A binder for the DUF3846 domain-containing protein of Amycolatopsis faces a mixed chemical problem: the site combines a strand with backbone hydrogen bonds to offer, nonpolar helix surfaces and several positively charged arginines.

Target sequence: MTDLQALVVTPDGEIEEKYLPASTMDFLDALHATINCDTAEAVRLGPDGRRATMWVDVDARLPMANDYATALVFAFNGDVHQRYYGTAVFLGAPDRAGDDTSLPDEAAIFLRHVMFRIKRGNLSVRNFREGDF

Starting minibinder, 77 residues: MKKKKSSLTALEFKLTNKKGQVLLIIRPIQINGKKTLIIKYNPEPEDPDDIEDIFYFIDFLESKFKKSGWDIIVKEL

Predicted starting complex, target first:
């Protein structure tokens, strides 16, 4: 049995490799404990959502904005429409059977490199309201 | 129960150095329905090492987002 390799990014900008159980019963418990949430949502990353998945709290109950996760989604997708909150967990895209997969090495390298450059300074994200309807 | 959604048009990313100087401001917006990335950069940061990071991000954003069909506008702060 092979654990799933994940990359965890906290609102403070800490980045950590973590291994989650591949068993369906244990995976969700470990994911929710890592994020500290009751329910997580998947954000699909890359062309057609096939390169990676970011998991975050669906209920937006976590109080700390994660401007690093927001920037990483922007960098990955070339688009972003919301701020994300709380700890973010990056995994691979689901396989053809719909099972979760490990974060591919190339995606992990990309995420770590972007984080390295951002963390040489301070990043902030805000809502830009020019043209608000 | 469910509440009405509120639509906000864009996010702004701002990168500052450890001294608090602004290095980059990035605004992904739409102009006439076309996705446009406005990048404003500090051309003369006090620390010359910051110039490398500024142009790394500009080059990265131009390369990545032009391939995705974005218009790119680069301006000095």
């Amino acid at each position: 049995m092979t654990d799933l390799q994940a990359l965890v990014v906290t609102p403070d900008g800490e980045i950590e490799e973590k291994y989650l159980p591949a068993s369906t019963m244990d995976f969700l418990d470990a994911l929710h404990a890592t994020i500290n949430c009751d329910t997580a949502e998947a954000v699909r990353l890359g062309p057609d959502g096939r390169r990676a998945t970011m998991w975050v709290d669906v209920d937006a109950r976590l109080p700390m904005a994660n401007d690093y996760a927001t920037a990483l989604v922007f960098a990955f997708n070339g688009d972003v429409h919301q701020r994300y909150y709380g700890t973010a967990v990056f995994l691979g895209a689901p396989d053809r059977a719909g099972d979760d997969t490990s974060l591919p090495d190339e995606a992990a390298i990309f995420l770590r490199h972007v984080m390295f450059r951002i963390k040489r300074g301070n990043l902030s994200v805000r809502n830009f309201r020019e043209g608000d309807f | 129960m469910k509440k009405k959604k509120s639509s906000l048009t864009a996010l702004e990313f701002k990168l500052t150095n450890k001294k608090g100087q602004v290095l980059l401001i990035i605004r992904p917006i739409q102009i006439n329905g076309k996705k446009t990335l406005i990048i404003k950069y500090n051309p003369e940061p006090e620390d010359p090492d910051d110039i490398e990071d500024i142009f790394y991000f500009i080059d990265f954003l131009e390369s990545k987002f032009k391939k995705s069909g974005w218009d790119i506008i680069v301006k000095e702060l």

All structures and binding outcomes here are computed, and none has been measured. Each variant is built on the template, meaning the best design so far. Substituted residues always belong to the binder.

The first variant has methionine in place of Arg27 and valine in place of Lys64. Arg27, on the second strand, rests on target Phe128 near Arg126, while Lys64, on the helix, lies near target Arg51. Modelled in complex with the target, the variant is seemingly a much weaker binder. Val64 reaches target Phe110, but Met27 finds no lasting partner, and binder Asp53 loses its salt bridge to target Arg117. Relieving like-charge pairings apparently does not repay the lost contacts.

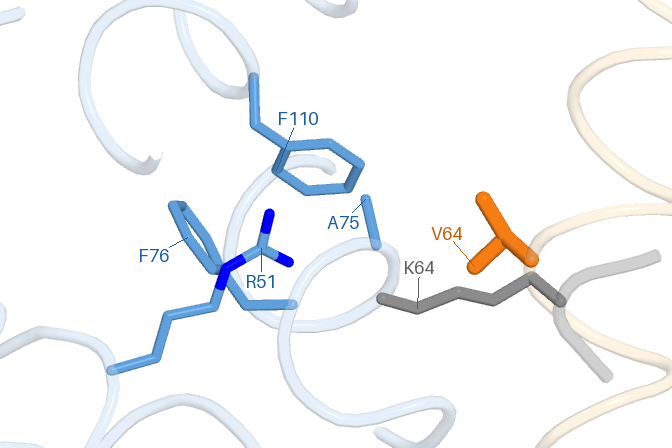
Valine (orange) in place of Lys64 (gray), with target Arg51, Ala75, Phe76 and Phe110 (blue). Each close-up shows one of several predicted models, with close polar atoms joined by dashes; a bond that most other predictions lack is treated as absent in the text.

Glutamate goes in place of Phe57, a helix residue lying against target Arg117 and Ile118. The predicted interaction loses much of its strength against the template. No reliable bound arrangement emerges. Even beside an arginine, a carboxylate is probably a poor replacement for a ring covering nonpolar atoms.

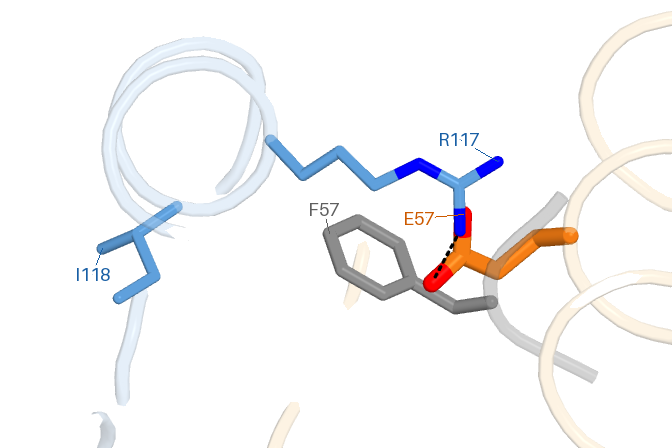
Glutamate in place of Phe57, with target Arg117 and Ile118.

Glycine in place of Ala10 comes with glutamate in place of Arg27. Both original side chains touch target Phe128, and Ala10, on the first strand, also pairs with its backbone. According to the prediction, the pair makes the binder worse at holding the target. Gly10 keeps the backbone hydrogen bond, but Glu27 makes no stable contact, even with target Arg126. Reduced cover for Phe128 may be the cost.

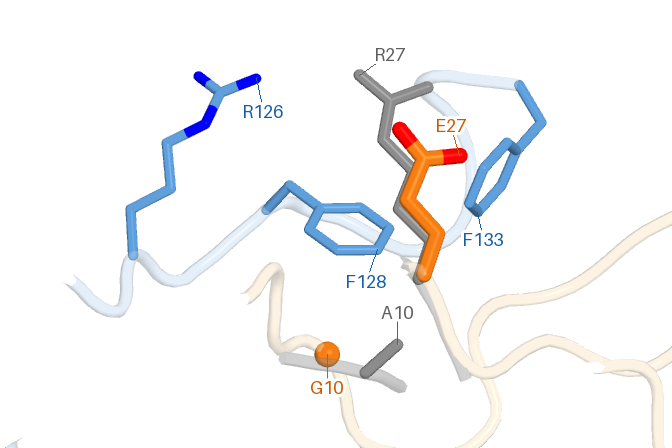
Glycine and glutamate in place of Ala10 and Arg27, with target Arg126, Phe128 and Phe133.

Isoleucine goes in place of Leu11, which reaches from the first strand to target Val80, Arg83, Val125 and Asn127. The variant brings no predicted gain or loss, so the template stays. Ile11 touches target Val80, Gln82 and Arg83, apparently trading one set of contacts for a comparable one.

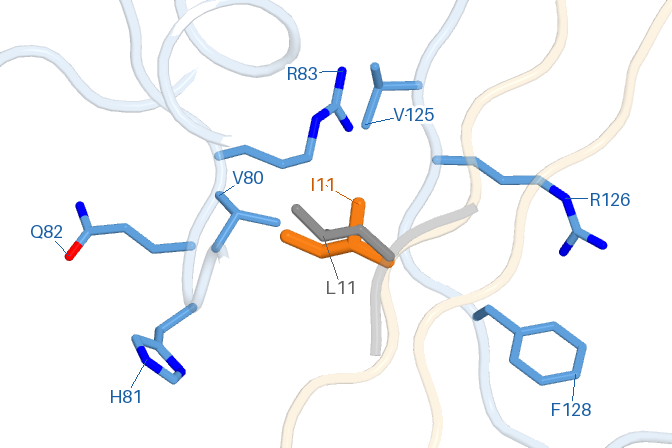
Isoleucine in place of Leu11, with target Val80, Gln82, Arg83 and Val125.

Histidine in place of Tyr56 changes a helix ring that leans on target His113 and Arg117. The modelled variant is seemingly a far weaker binder. Its placement is uncertain, but the smaller, more polar ring may cover these residues too poorly.

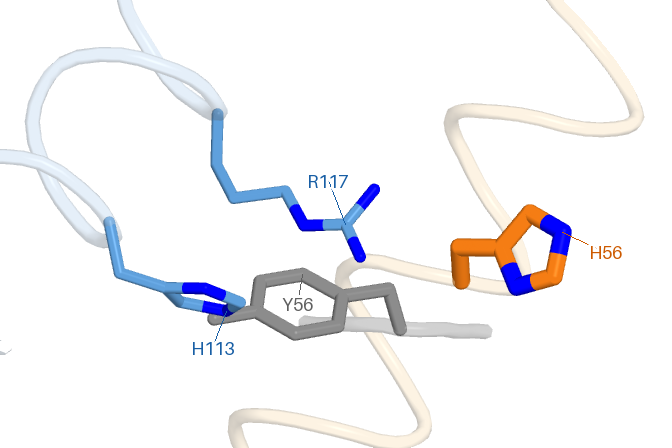
Histidine in place of Tyr56, with target His113 and Arg117.

Tyrosine goes in place of Glu12, a first-strand residue that pairs with the backbone of target Arg126 and forms a salt bridge with its side chain. The computed interaction weakens sharply against the template. There is no dependable complex to inspect; a bulky ring may fit badly beside the paired strands.

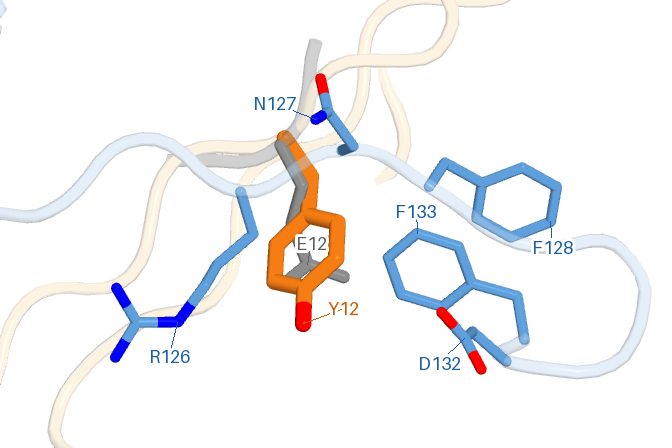
Tyrosine in place of Glu12, with target Arg126, Asn127 and Phe128.

Methionine in place of Phe13 accompanies serine in place of Thr16, both on the first strand. Phe13 nestles among target Thr70, Ala71, Phe74, Val80, Leu123 and Val125, while Thr16 hydrogen-bonds to target Asn122. The prediction is that the binder holds the target less well. Met13 misses Val80 and Leu123, and Ser16 keeps only the backbone pairing. An underfilled pocket is plausible, though this variant cannot separate the two effects.

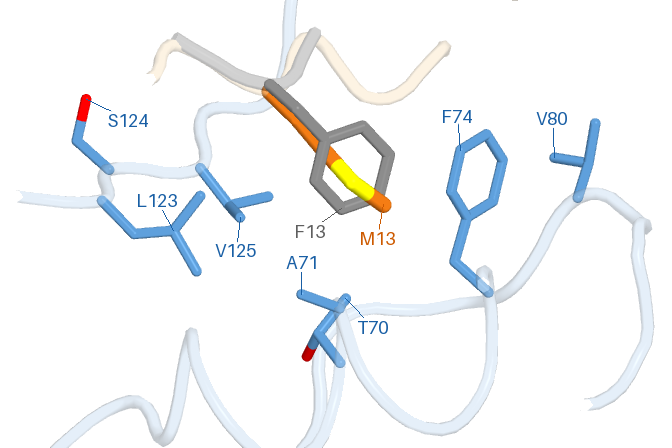
Methionine in place of Phe13, with target Thr70, Ala71, Phe74, Val80, Leu123 and Val125.

Phenylalanine goes in place of both Glu12, the partner of target Arg126, and Pro28, which meets target Phe74 from the second strand. This variant is dropped; it is predicted to bind far worse. Its contacts cannot be read with confidence. A ring at position 12 is again suspect, which leaves the effect of Phe28 unknown.

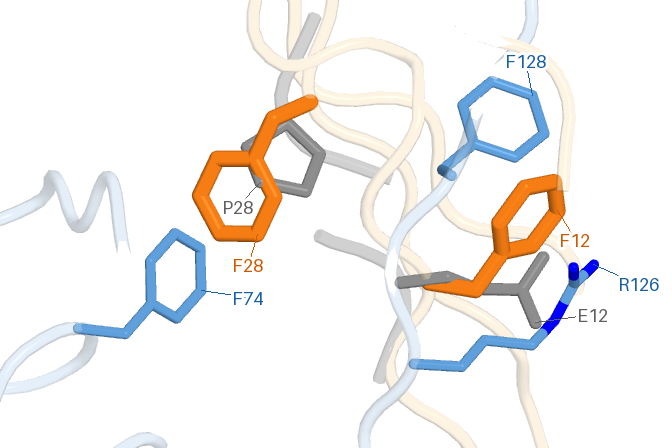
Phenylalanines in place of Glu12 and Pro28, laid onto the template's pose, with target Phe74, Arg126 and Phe128.

Tryptophan in place of Glu12, opposite target Arg126, joins tyrosine in place of Phe65, a helix residue touching target Phe74 and Gly78. Modelled with the target, the variant appears a much weaker binder. No trustworthy arrangement results. This fits an intolerance of aromatic bulk at position 12, although Tyr65 may contribute.

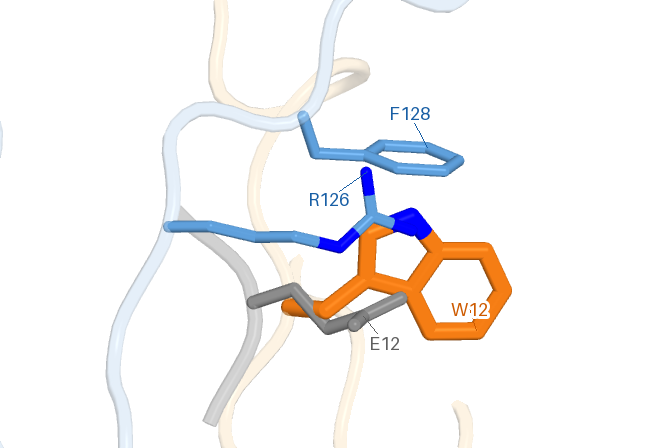
Tryptophan in place of Glu12, laid onto the template's pose, with target Arg126 and Phe128.

Tyrosine in place of Phe57 adds a hydroxyl to the ring beside target Arg117 and Ile118. The predicted interaction loses strength against the template. Tyr57 hydrogen-bonds to the backbone of target Val114 and Ile118 but gives up packing against Ile118. The new bonds may not repay the cost of taking a hydroxyl out of water.

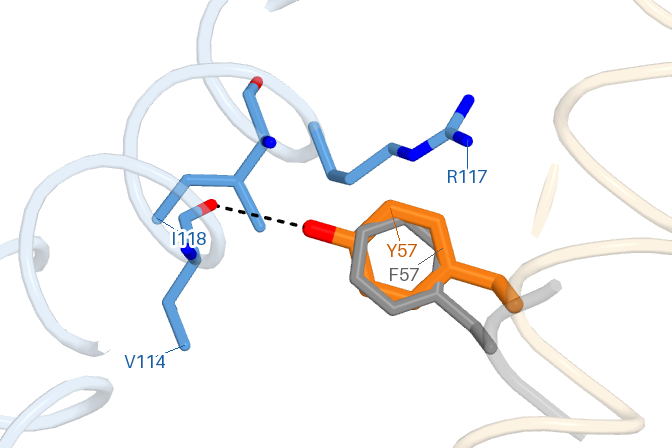
Tyrosine in place of Phe57, with target Val114, Arg117 and Ile118.

Glutamate goes in place of Lys18, a loop residue that only grazes target Lys119, Arg120, Gly121 and Asn122. According to the prediction, this makes the binder far worse at holding the target. No convincing complex forms, and the contacts do not explain why: an acid would seem suited to these basic neighbours.

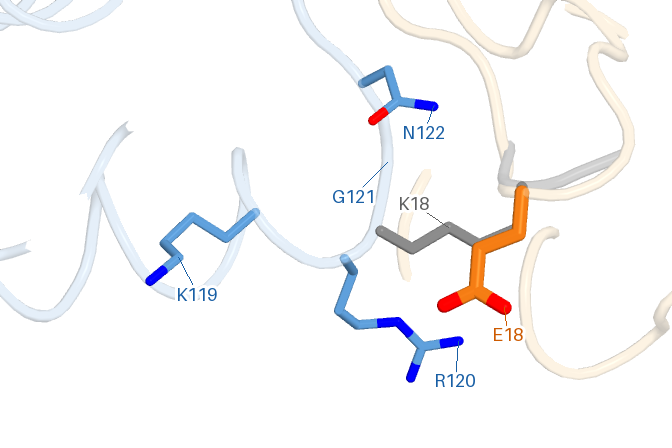
Glutamate in place of Lys18, with target Lys119, Arg120, Gly121 and Asn122.

Methionine in place of Phe65 changes the helix contact with target Phe74 and Gly78. The variant is set aside; its computed binding is worse. Met65 reaches the same residues, but binder Ile26 leaves Phe74 and binder Lys35 loses its salt bridge to target Asp79. The rigid ring may support neighbouring contacts better than a flexible chain.

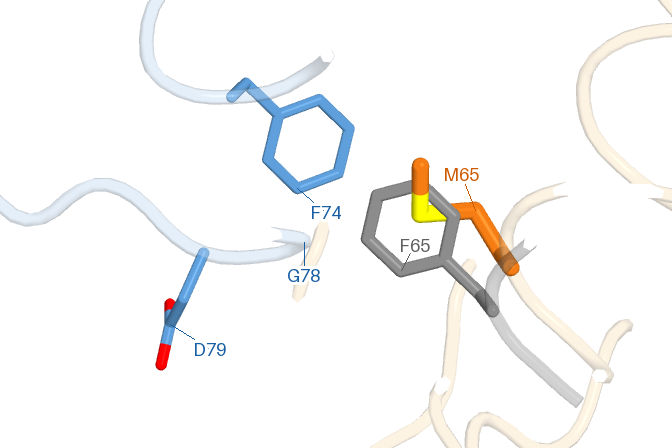
Methionine in place of Phe65, with target Phe74, Gly78 and Asp79.

Glutamate goes in place of Ile26, a second-strand residue resting on target Phe74. In the model, the variant is seemingly a far weaker binder. It has no well-defined position on the target, perhaps because a charge disrupts the nonpolar cluster around Phe74 or the binder's own core.

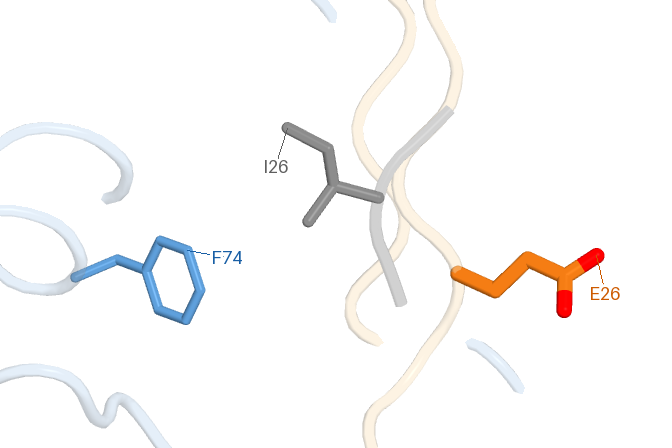
Glutamate in place of Ile26, laid onto the template's pose, with target Phe74.

Asparagine in place of Lys14 comes with tryptophan in place of Tyr56. Lys14 pairs with the backbone of target Ser124, and Tyr56 covers target His113 and Arg117. The predicted interaction keeps about the strength of the template, which is retained. Both sets of contacts survive, suggesting that the strand pairing does not need lysine and that another large ring can serve at position 56.

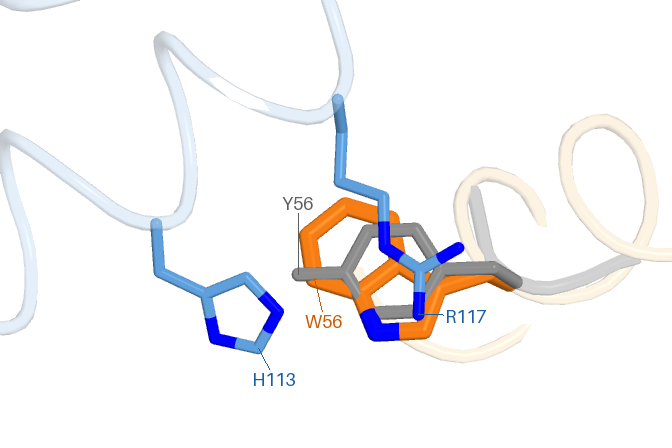
Tryptophan in place of Tyr56, with target His113 and Arg117.

Glycine in place of Ala10, which touches target Phe128, is combined with methionine in place of Pro28, which touches target Phe74. According to the prediction, the pair makes the binder far better at holding the target, and this variant becomes the template. Gly10 preserves the backbone bond, while Met28 spans target Phe74, Asp79 and Val80. Methionine's longer reach is a likely reason, and removing proline may also suit the strand, but neither substitution is tested alone.

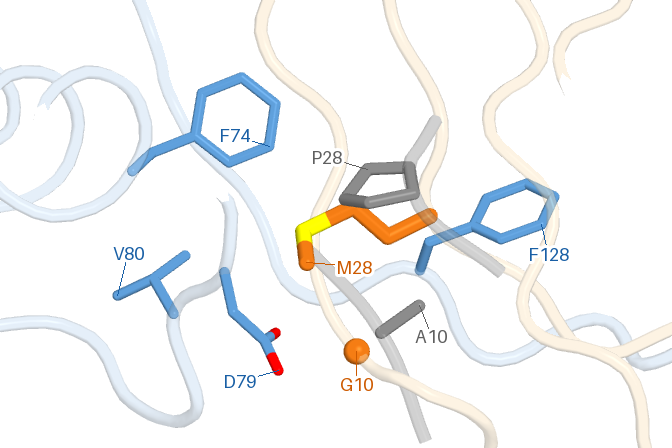
Glycine and methionine in place of Ala10 and Pro28, with target Phe74, Asp79, Val80 and Phe128.

Leucine goes in place of Phe60, a helix residue against target Ala75 and Phe110. The variant is a keeper; it is predicted to bind better and becomes the template. Leu60 retains only Phe110, while binder Leu15 shifts from target Ile118 to Leu123, binder Phe65 reaches target Asp79, and binder Ser68 bonds to the backbone of target Asn77. Some contacts with target Gly78 are lost, but the smaller side chain may let the helix settle more favorably overall.

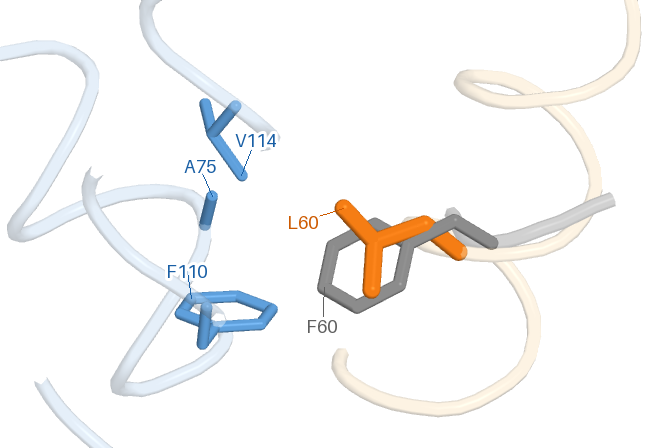
Leucine in place of Phe60, with target Ala75, Phe110 and Val114.

Alanine in place of Leu15 accompanies glutamate in place of Asp53. Leu15, on the first strand, touches target Leu123; Asp53, on the helix, forms salt bridges with target Arg117 and Arg120. The modelled variant is seemingly a weaker binder. Glu53 keeps those bridges, but Ala15 loses Leu123 and binder Asp50 parts from Arg120. Lost nonpolar packing is a plausible cause, though the longer acid may share the blame.

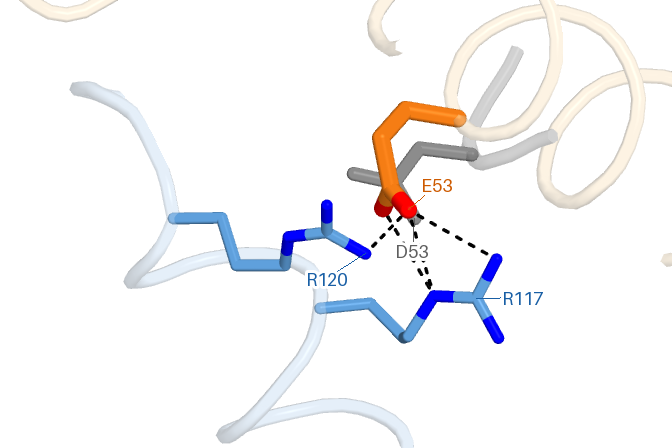
Glutamate in place of Asp53, with target Arg117 and Arg120.

Threonine in place of Glu12 and asparagine in place of Asp53 neutralize the acids paired with target Arg126 and with target Arg117 and Arg120, respectively. The computed interaction roughly keeps its strength, and the template stays. Thr12 maintains the backbone pairing, Asn53 hydrogen-bonds to Arg117, and binder Glu52 picks up a salt bridge to Arg120. The original bridges thus seem replaceable, pointing to bulk rather than lost charge as the trouble with rings at position 12.

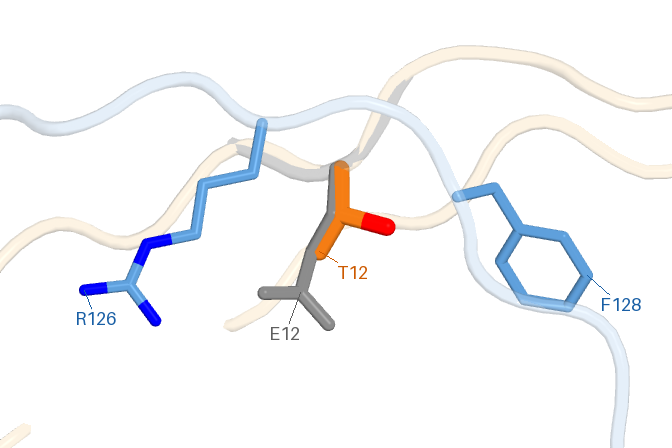
Threonine in place of Glu12, with target Arg126 and Phe128.

Serine goes in place of Thr16, whose backbone and side chain both bond to the backbone of target Asn122. According to the prediction, the binder is no better or worse at holding the target, and the template is unchanged. Ser16 keeps only the backbone pairing, while a new bond from binder Lys18 to the backbone of target Gly121 may compensate. This hints that Met13 caused the earlier paired loss, although the template differed.

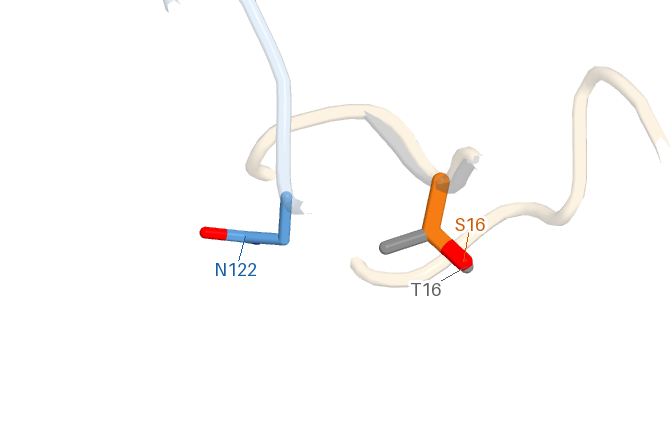
Serine in place of Thr16, with target Asn122.

The best design overall carries glycine in place of Ala10, methionine in place of Pro28 and leucine in place of Phe60. Its interface is modelled with confidence, and it is predicted to bind far better than the starting design.

Final sequence: MKKKKSSLTGLEFKLTNKKGQVLLIIRMIQINGKKTLIIKYNPEPEDPDDIEDIFYFIDLLESKFKKSGWDIIVKEL

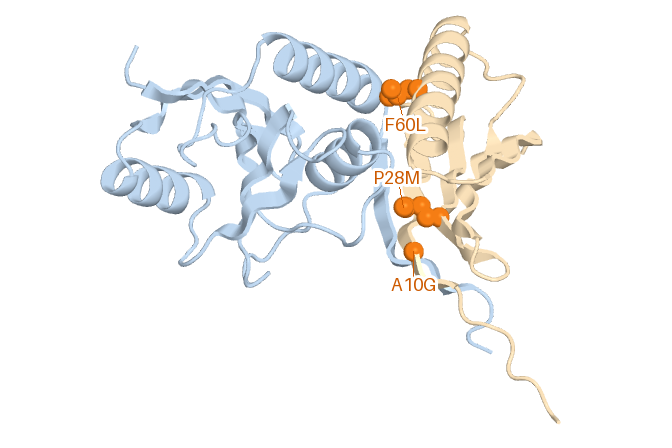
The final complex, with the target pale blue, the binder pale orange and the substitutions at positions 10, 28 and 60 as orange spheres.

The predictions favor a binder strand whose positions 8, 10, 12, 14 and 16 pair with the target backbone from Glu130 to Asn122, with Phe13 filling the adjoining nonpolar pocket and aliphatic side chains at 11 and 15. Around target Phe74, they favor a hydrophobic cluster including binder Ile26, Met28 and Phe65. On the binder helix, they favor a large aromatic ring at 56, phenylalanine at 57 and leucine at 60, with acidic or hydrogen-bonding groups facing target Arg117 and Arg120. They disfavor rings at binder position 12, glutamate at 18, 26 or 57, histidine at 56, tyrosine at 57 and methionine at 65. Both variants that remove binder Arg27 also fare worse, so its nearness to a like charge is not sufficient reason to replace it.